Mutating a minibinder against a LysR family substrate-binding protein

The target is the LysR family transcriptional regulator substrate-binding protein from Shouchella clausii.

Target sequence: MPINEKDVEITPFTSTTCLFCASPTYKTLHNGTHSLTELTRYPLVSFSAGSSTRSFLERLFQQQGQTFSPELEVGSIELLIECAKLGMGIGFVAKELIKKELERSELVEIPVDIAIPTREIALITKKAAPLSIAARRFYSHLLAN

Starting binder: MSNIIYVLVIEPDGEKNLYKVDVKSLAEIDILHLSTGKEITVLRAKGMTDEEFLDLAMKKLMQFRLP

All structures and binding changes here are computational predictions, with no measurement to confirm them.

Round 1. I5F+V21R is predicted to be strongly deleterious. In the starting binder, Ile5 rests against the target's Thr125, Leu131 and Tyr139, and Val21 against its Phe138. The mutant has no reliable pose to inspect. Extra bulk or a charge could each disrupt this largely nonpolar packing, and the start remains the working design.

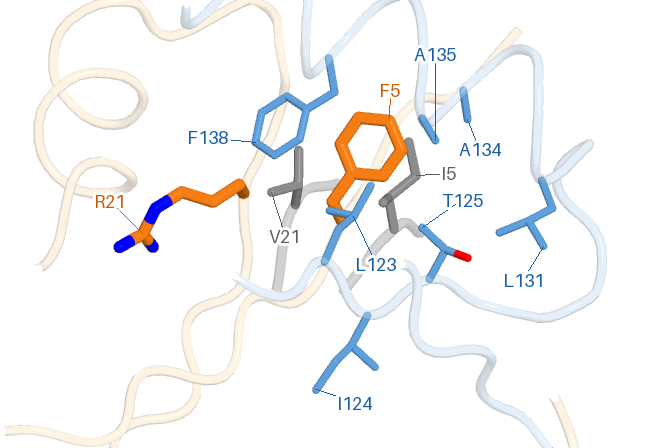
I5F+V21R near target Leu131 and Phe138, with old side chains gray, new ones orange and target residues blue. Each close-up shows one of several predicted models, with close polar atoms joined by dashes; the text follows the consensus of the predictions, so the two can differ.

Round 2. E51P is predicted to bind better and becomes the working design. Binder Glu51, in the helix, forms a salt bridge with target Arg137 and a hydrogen bond to His141, whereas proline only grazes that histidine. The benefit may be indirect, since binder Gln63 gains a hydrogen bond to target Glu78 and binder Pro67 reaches target Phe47.

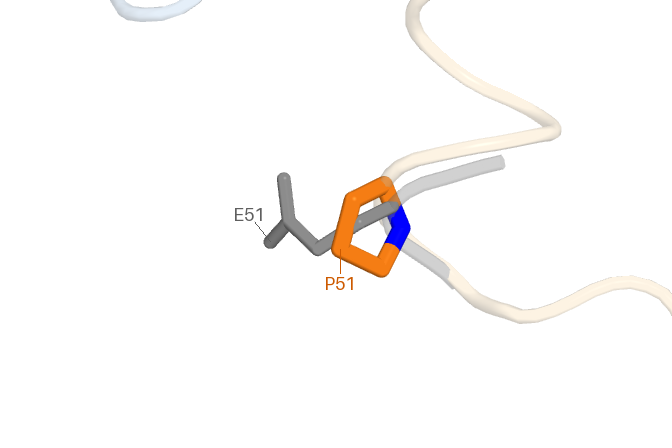
E51P, with the old binder overlaid on the new pose.

Round 3. With E11D, predicted affinity falls, so glutamate stays. Both acids at this binder loop position pair with target Arg119. Aspartate is shorter and may shift the binder to reach it, which would fit the loss of hydrogen bonds from binder Met62 to target Arg119 and from binder Gln63 to target Glu78.

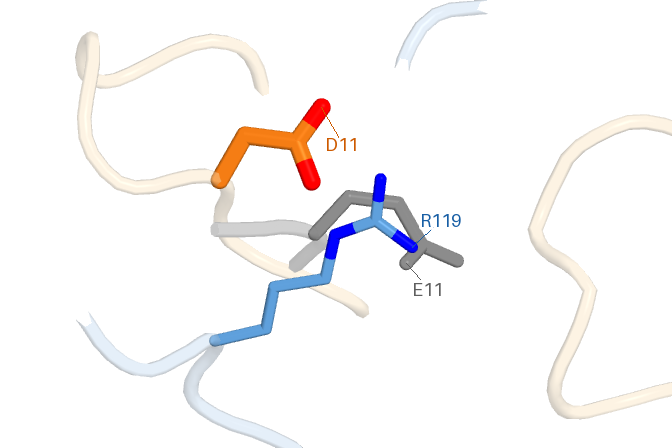
E11D beside target Arg119.

Round 4. D13K+P67Q outperforms the working design in silico and replaces it. Binder position 13 gives up its salt bridge with target Arg59, but binder Glu15 takes over. At the C-terminus, Pro67 touches target Phe47 and bonds to the Ile77 backbone. Gln67 packs against both and uses its backbone to hydrogen-bond with target Ser51, Ser52 and Thr53. Proline lacks a backbone NH, so replacing it plausibly helps, though the two mutations are not separated.

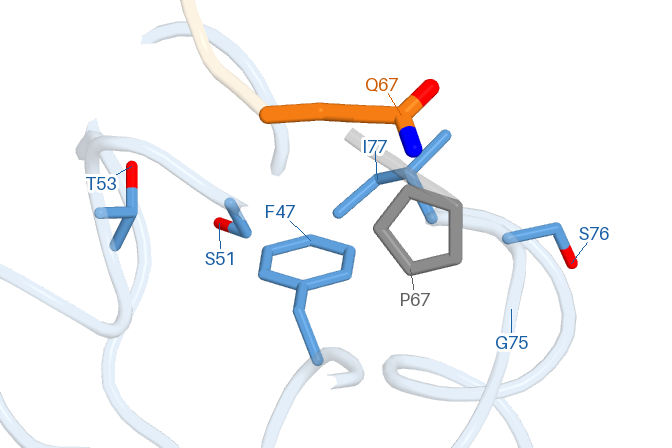
P67Q near target Phe47, Ser51, Thr53 and Ile77, with the old binder overlaid on the new pose.

Round 5. V9M is predicted to be neutral and is not kept. Valine and methionine on the binder's first strand both lie against target Arg119 and Ile121. The site seems to accept a longer nonpolar side chain without rewarding it.

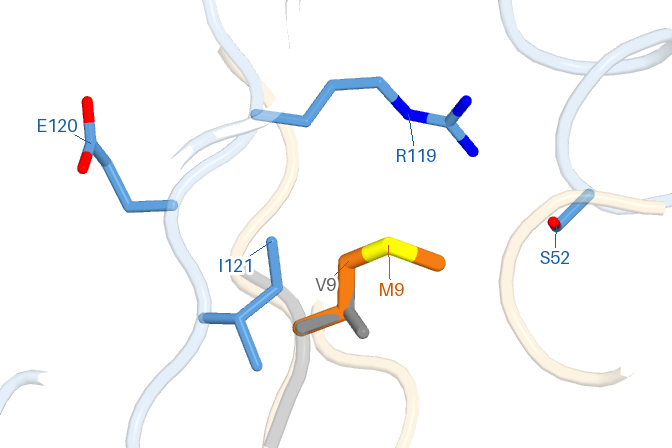
V9M beside target Arg119 and Ile121.

Round 6. E11M+D55L scores far below the working design and is dropped. Binder Met11 still touches target Arg119 but cannot form glutamate's salt bridge. In the binder's helix, Leu55 loses the hydrogen bond that aspartate makes to target His141. Either lost polar interaction could be responsible.

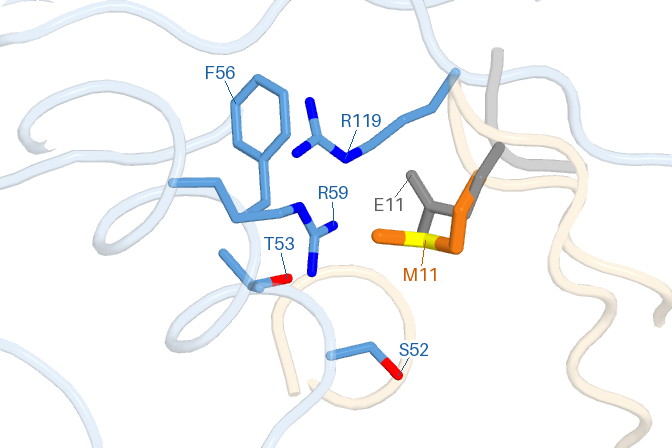
E11M with target Phe56, Arg59 and Arg119.

Round 7. M1I+Y6F is predicted to bind much worse and is discarded. Binder Met1 covers target Pro130 and Ser132, while the shorter, branched isoleucine reaches only the serine. Binder Phe6 keeps tyrosine's packing and backbone pairing with target Ile124. Further off, binder Leu61 loses target Phe138, but the local changes hardly explain so large a drop.

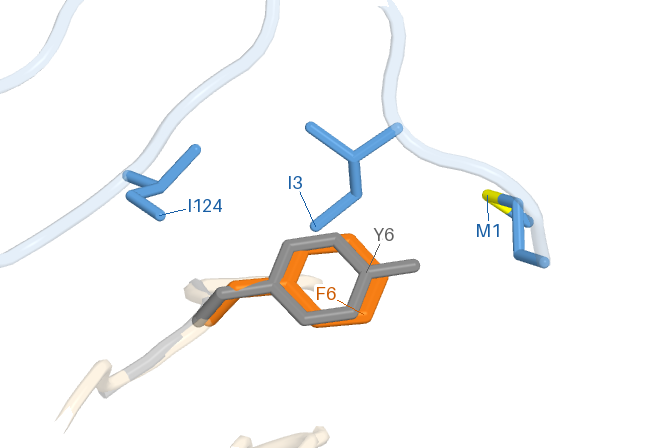
Y6F beside target Met1, Ile3 and Ile124.

Round 8. L66M+Q67M underperforms in silico, leaving the working design unchanged. Binder Leu66 sits against target Thr16, Ala94 and Leu97. Methionine keeps Ala94 but moves toward the target's Phe47, Ile77 and Val93, and bonds through its backbone to Ser52 and Thr53. Binder Met67 retains only target Phe47, losing glutamine's backbone bonds. The rearranged tail apparently fits less well.

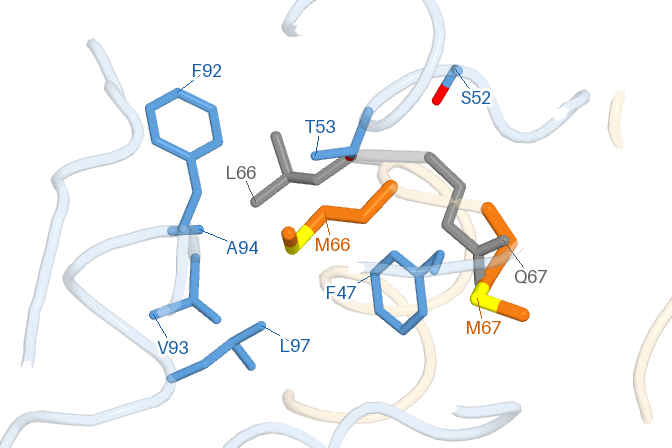
L66M+Q67M near target Phe47, Thr53, Ala94 and Leu97, with the old binder overlaid on the new pose.

Round 9. Predicted affinity falls sharply with D55S+Q67P, and neither is retained. Binder Ser55 preserves the hydrogen bond to target His141, though without aspartate's charge. Binder Pro67 merely brushes target Ser52, giving up glutamine's packing and backbone bonds. That agrees with round 4, although the serine may share the blame.

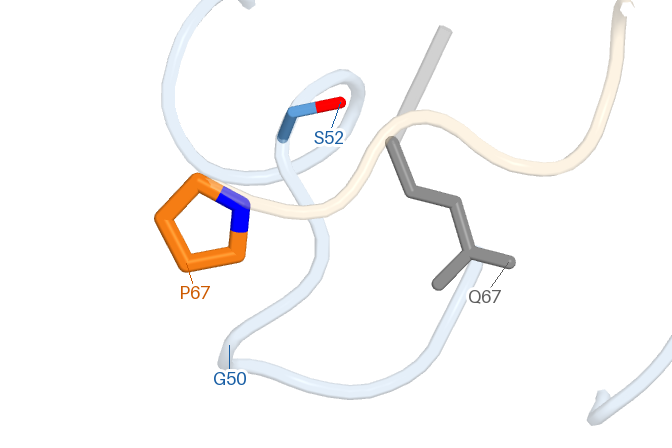
Q67P near target Gly50 and Ser52, with the old binder overlaid on the new pose.

Round 10. K20E is predicted to be highly deleterious, so lysine stays. Neither residue, on the binder's second strand, makes lasting contact with the target. Elsewhere, binder Glu15 loses its salt bridge to target Arg59. The charge reversal might disturb the binder's fold or overall electrostatics, but the contacts offer no direct explanation.

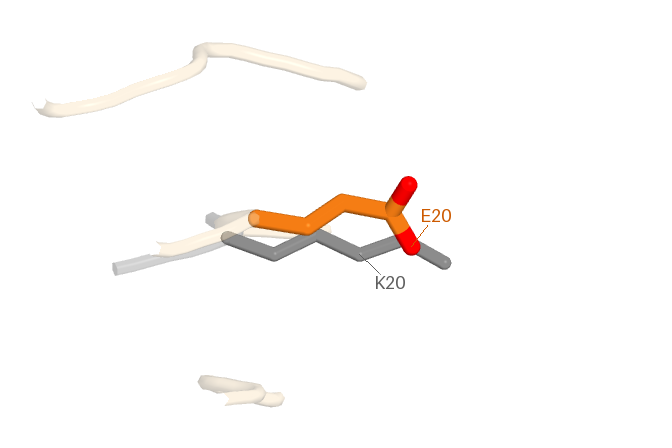
K20E, with no target residue near enough to draw.

Round 11. D50H scores well below the working design and is set aside. Binder Asp50, in the helix, packs against target Arg137 and forms a salt bridge with it, while histidine scarcely reaches it. As a lone mutation, this suggests that the acid matters, perhaps especially now that binder position 51 no longer supplies one.

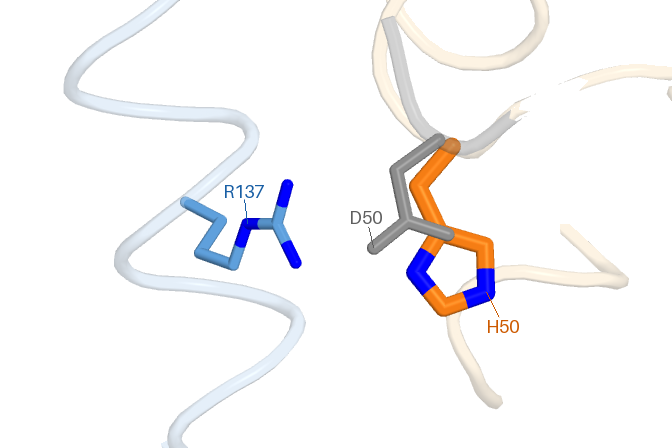
D50H beside target Arg137, with the old binder overlaid on the new pose.

Round 12. N3L+L54A is predicted to bind far worse and is not carried forward. Binder Leu3 touches target Ser132 but cannot make asparagine's side-chain hydrogen bond. Binder Leu54 spans target Phe138 and His141, whereas alanine reaches only the phenylalanine. Either the missing bond or the thinner packing could account for the loss.

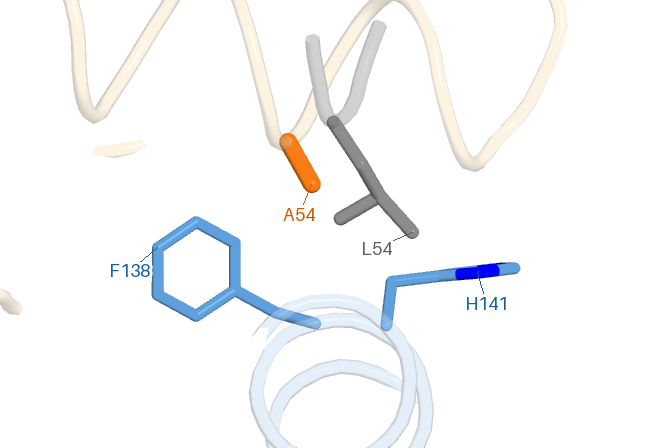
L54A beside target Phe138 and His141, with the old binder overlaid on the new pose.

Round 13. R65D+L66K is predicted to be deleterious and is dropped. Binder Arg65 only skims the target around Phe13 and Ile121, but binder Leu66 packs against target Thr16, Ala94 and Leu97. Neither replacement holds a steady contact. Lysine is probably a poor match for leucine's largely nonpolar site, and aspartate may add to the cost.

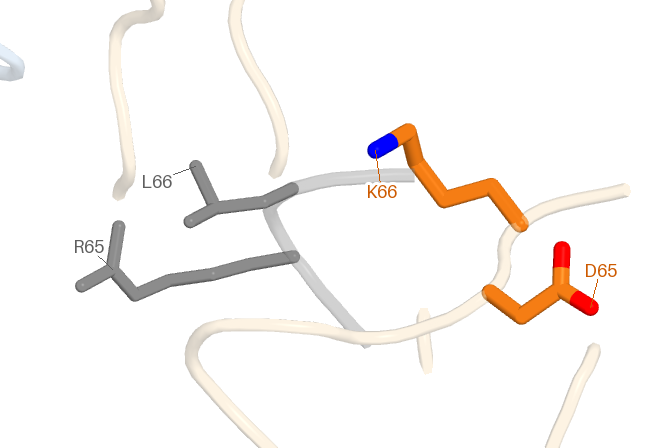
R65D+L66K, with the old binder overlaid on the new pose.

Round 14. With I10R, predicted affinity rises, giving a new working design. Binder position 10, just past the first strand, keeps its backbone pairing with target Glu120, and arginine adds side-chain packing against it. A long, positive side chain plausibly suits this acidic neighbor, although no salt bridge appears. Binder Asn17 also gains a hydrogen bond to target Ser52.

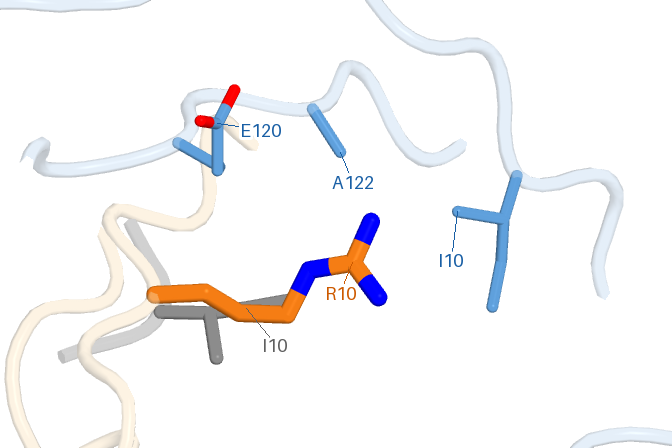
I10R near target Ile10, Glu120 and Ala122.

Round 15. V9I+R65I scores above the working design, and both are kept. Binder position 9 shifts its packing from target Ile121 to Arg119. Binder Ile65 gives up the hydrogen bond that arginine now makes to target Thr16 but stays against Ile121. Binder Met58 and Met62 also gain contact with target Phe13. Better nonpolar packing is a likely reason, though neither mutation is tested alone.

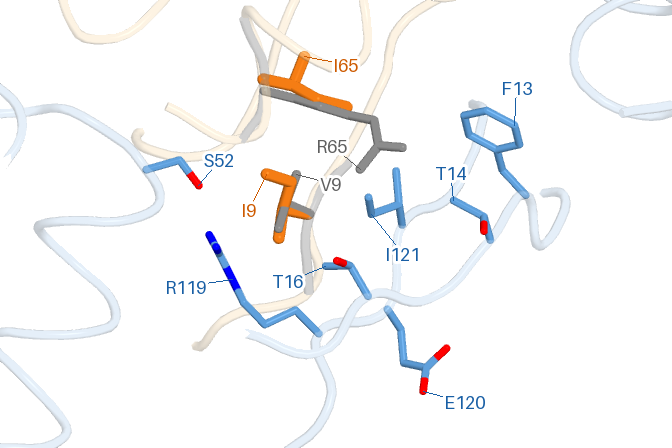
V9I+R65I near target Phe13, Thr16, Arg119 and Ile121.

Round 16. S2D+L54Q is predicted to be neutral, so the working design stands. Binder position 2 bonds to target Pro130 and Ser132 through its backbone, which aspartate preserves. Binder Gln54 keeps leucine's contacts with target Phe138 and His141 and adds Arg137. Alongside round 12, this hints that reach matters more here than being strictly nonpolar.

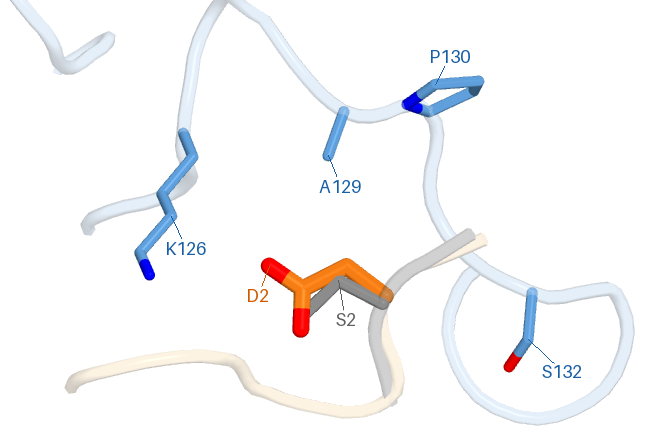
S2D near target Lys126, Pro130 and Ser132.

Round 17. S25N+L26R scores about level with the working design and is not adopted. Serine and asparagine at binder position 25 both just brush target Ala134. Binder Arg26 trades leucine's packing on target Ala134 and Arg137 for a positive charge near that arginine. This looks unfavorable, and the contacts do not explain why it is tolerated.

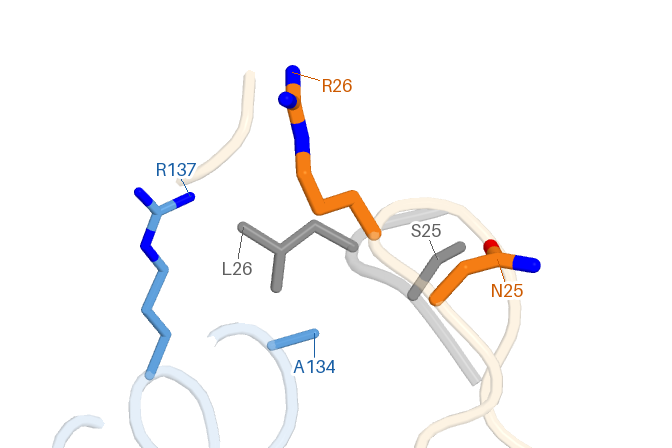
S25N+L26R beside target Ala134 and Arg137.

The best design comes from round 15 and carries V9I+I10R+D13K+E51P+R65I+P67Q. It is predicted to bind far better than the start, with a confidently modelled interface.

Final binder: MSNIIYVLIREPKGEKNLYKVDVKSLAEIDILHLSTGKEITVLRAKGMTDPEFLDLAMKKLMQFILQ

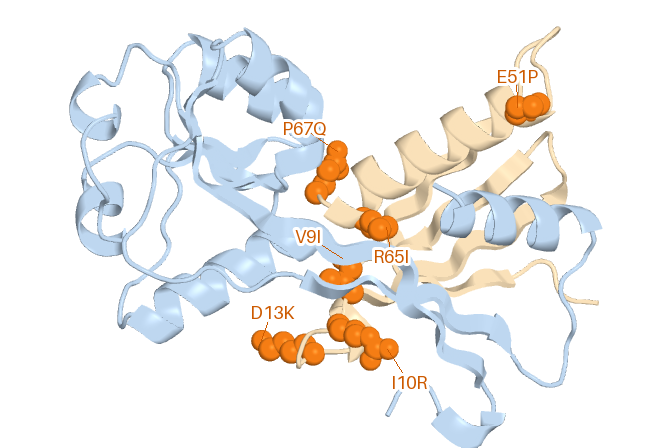
The final complex, with the target pale blue, the binder pale orange and side chains that differ from the start as orange spheres.

The predictions favor a binder that pairs its backbone with the target's strand at Glu120, Ala122 and Ile124, and with its loop at Pro130 and Ser132. Along that strand, they prefer binder Arg10 beside target Glu120 and binder Glu11, rather than aspartate, opposite target Arg119.

On the target's helix, Phe138 is covered by the binder's nonpolar Val21, Val23, Ile29, Ala57 and Leu61, with binder Ile5 against target Leu131 and Tyr139 nearby. Binder position 54 seems to need leucine's or glutamine's reach. Target Arg137 favors an acid at binder position 50, while proline is preferred to glutamate at 51.

At the binder's C-terminus, the favored arrangement puts Ile65 on target Ile121, Leu66 on target Ala94 and Leu97, and Gln67 along target Ser51 to Thr53.

The predictions argue against E11D, K20E and D50H individually. On evidence from paired mutations only, they also discourage bulk at binder position 5, charge at 21 or 66, alanine at 54, replacing Asp55, and proline or methionine at 67.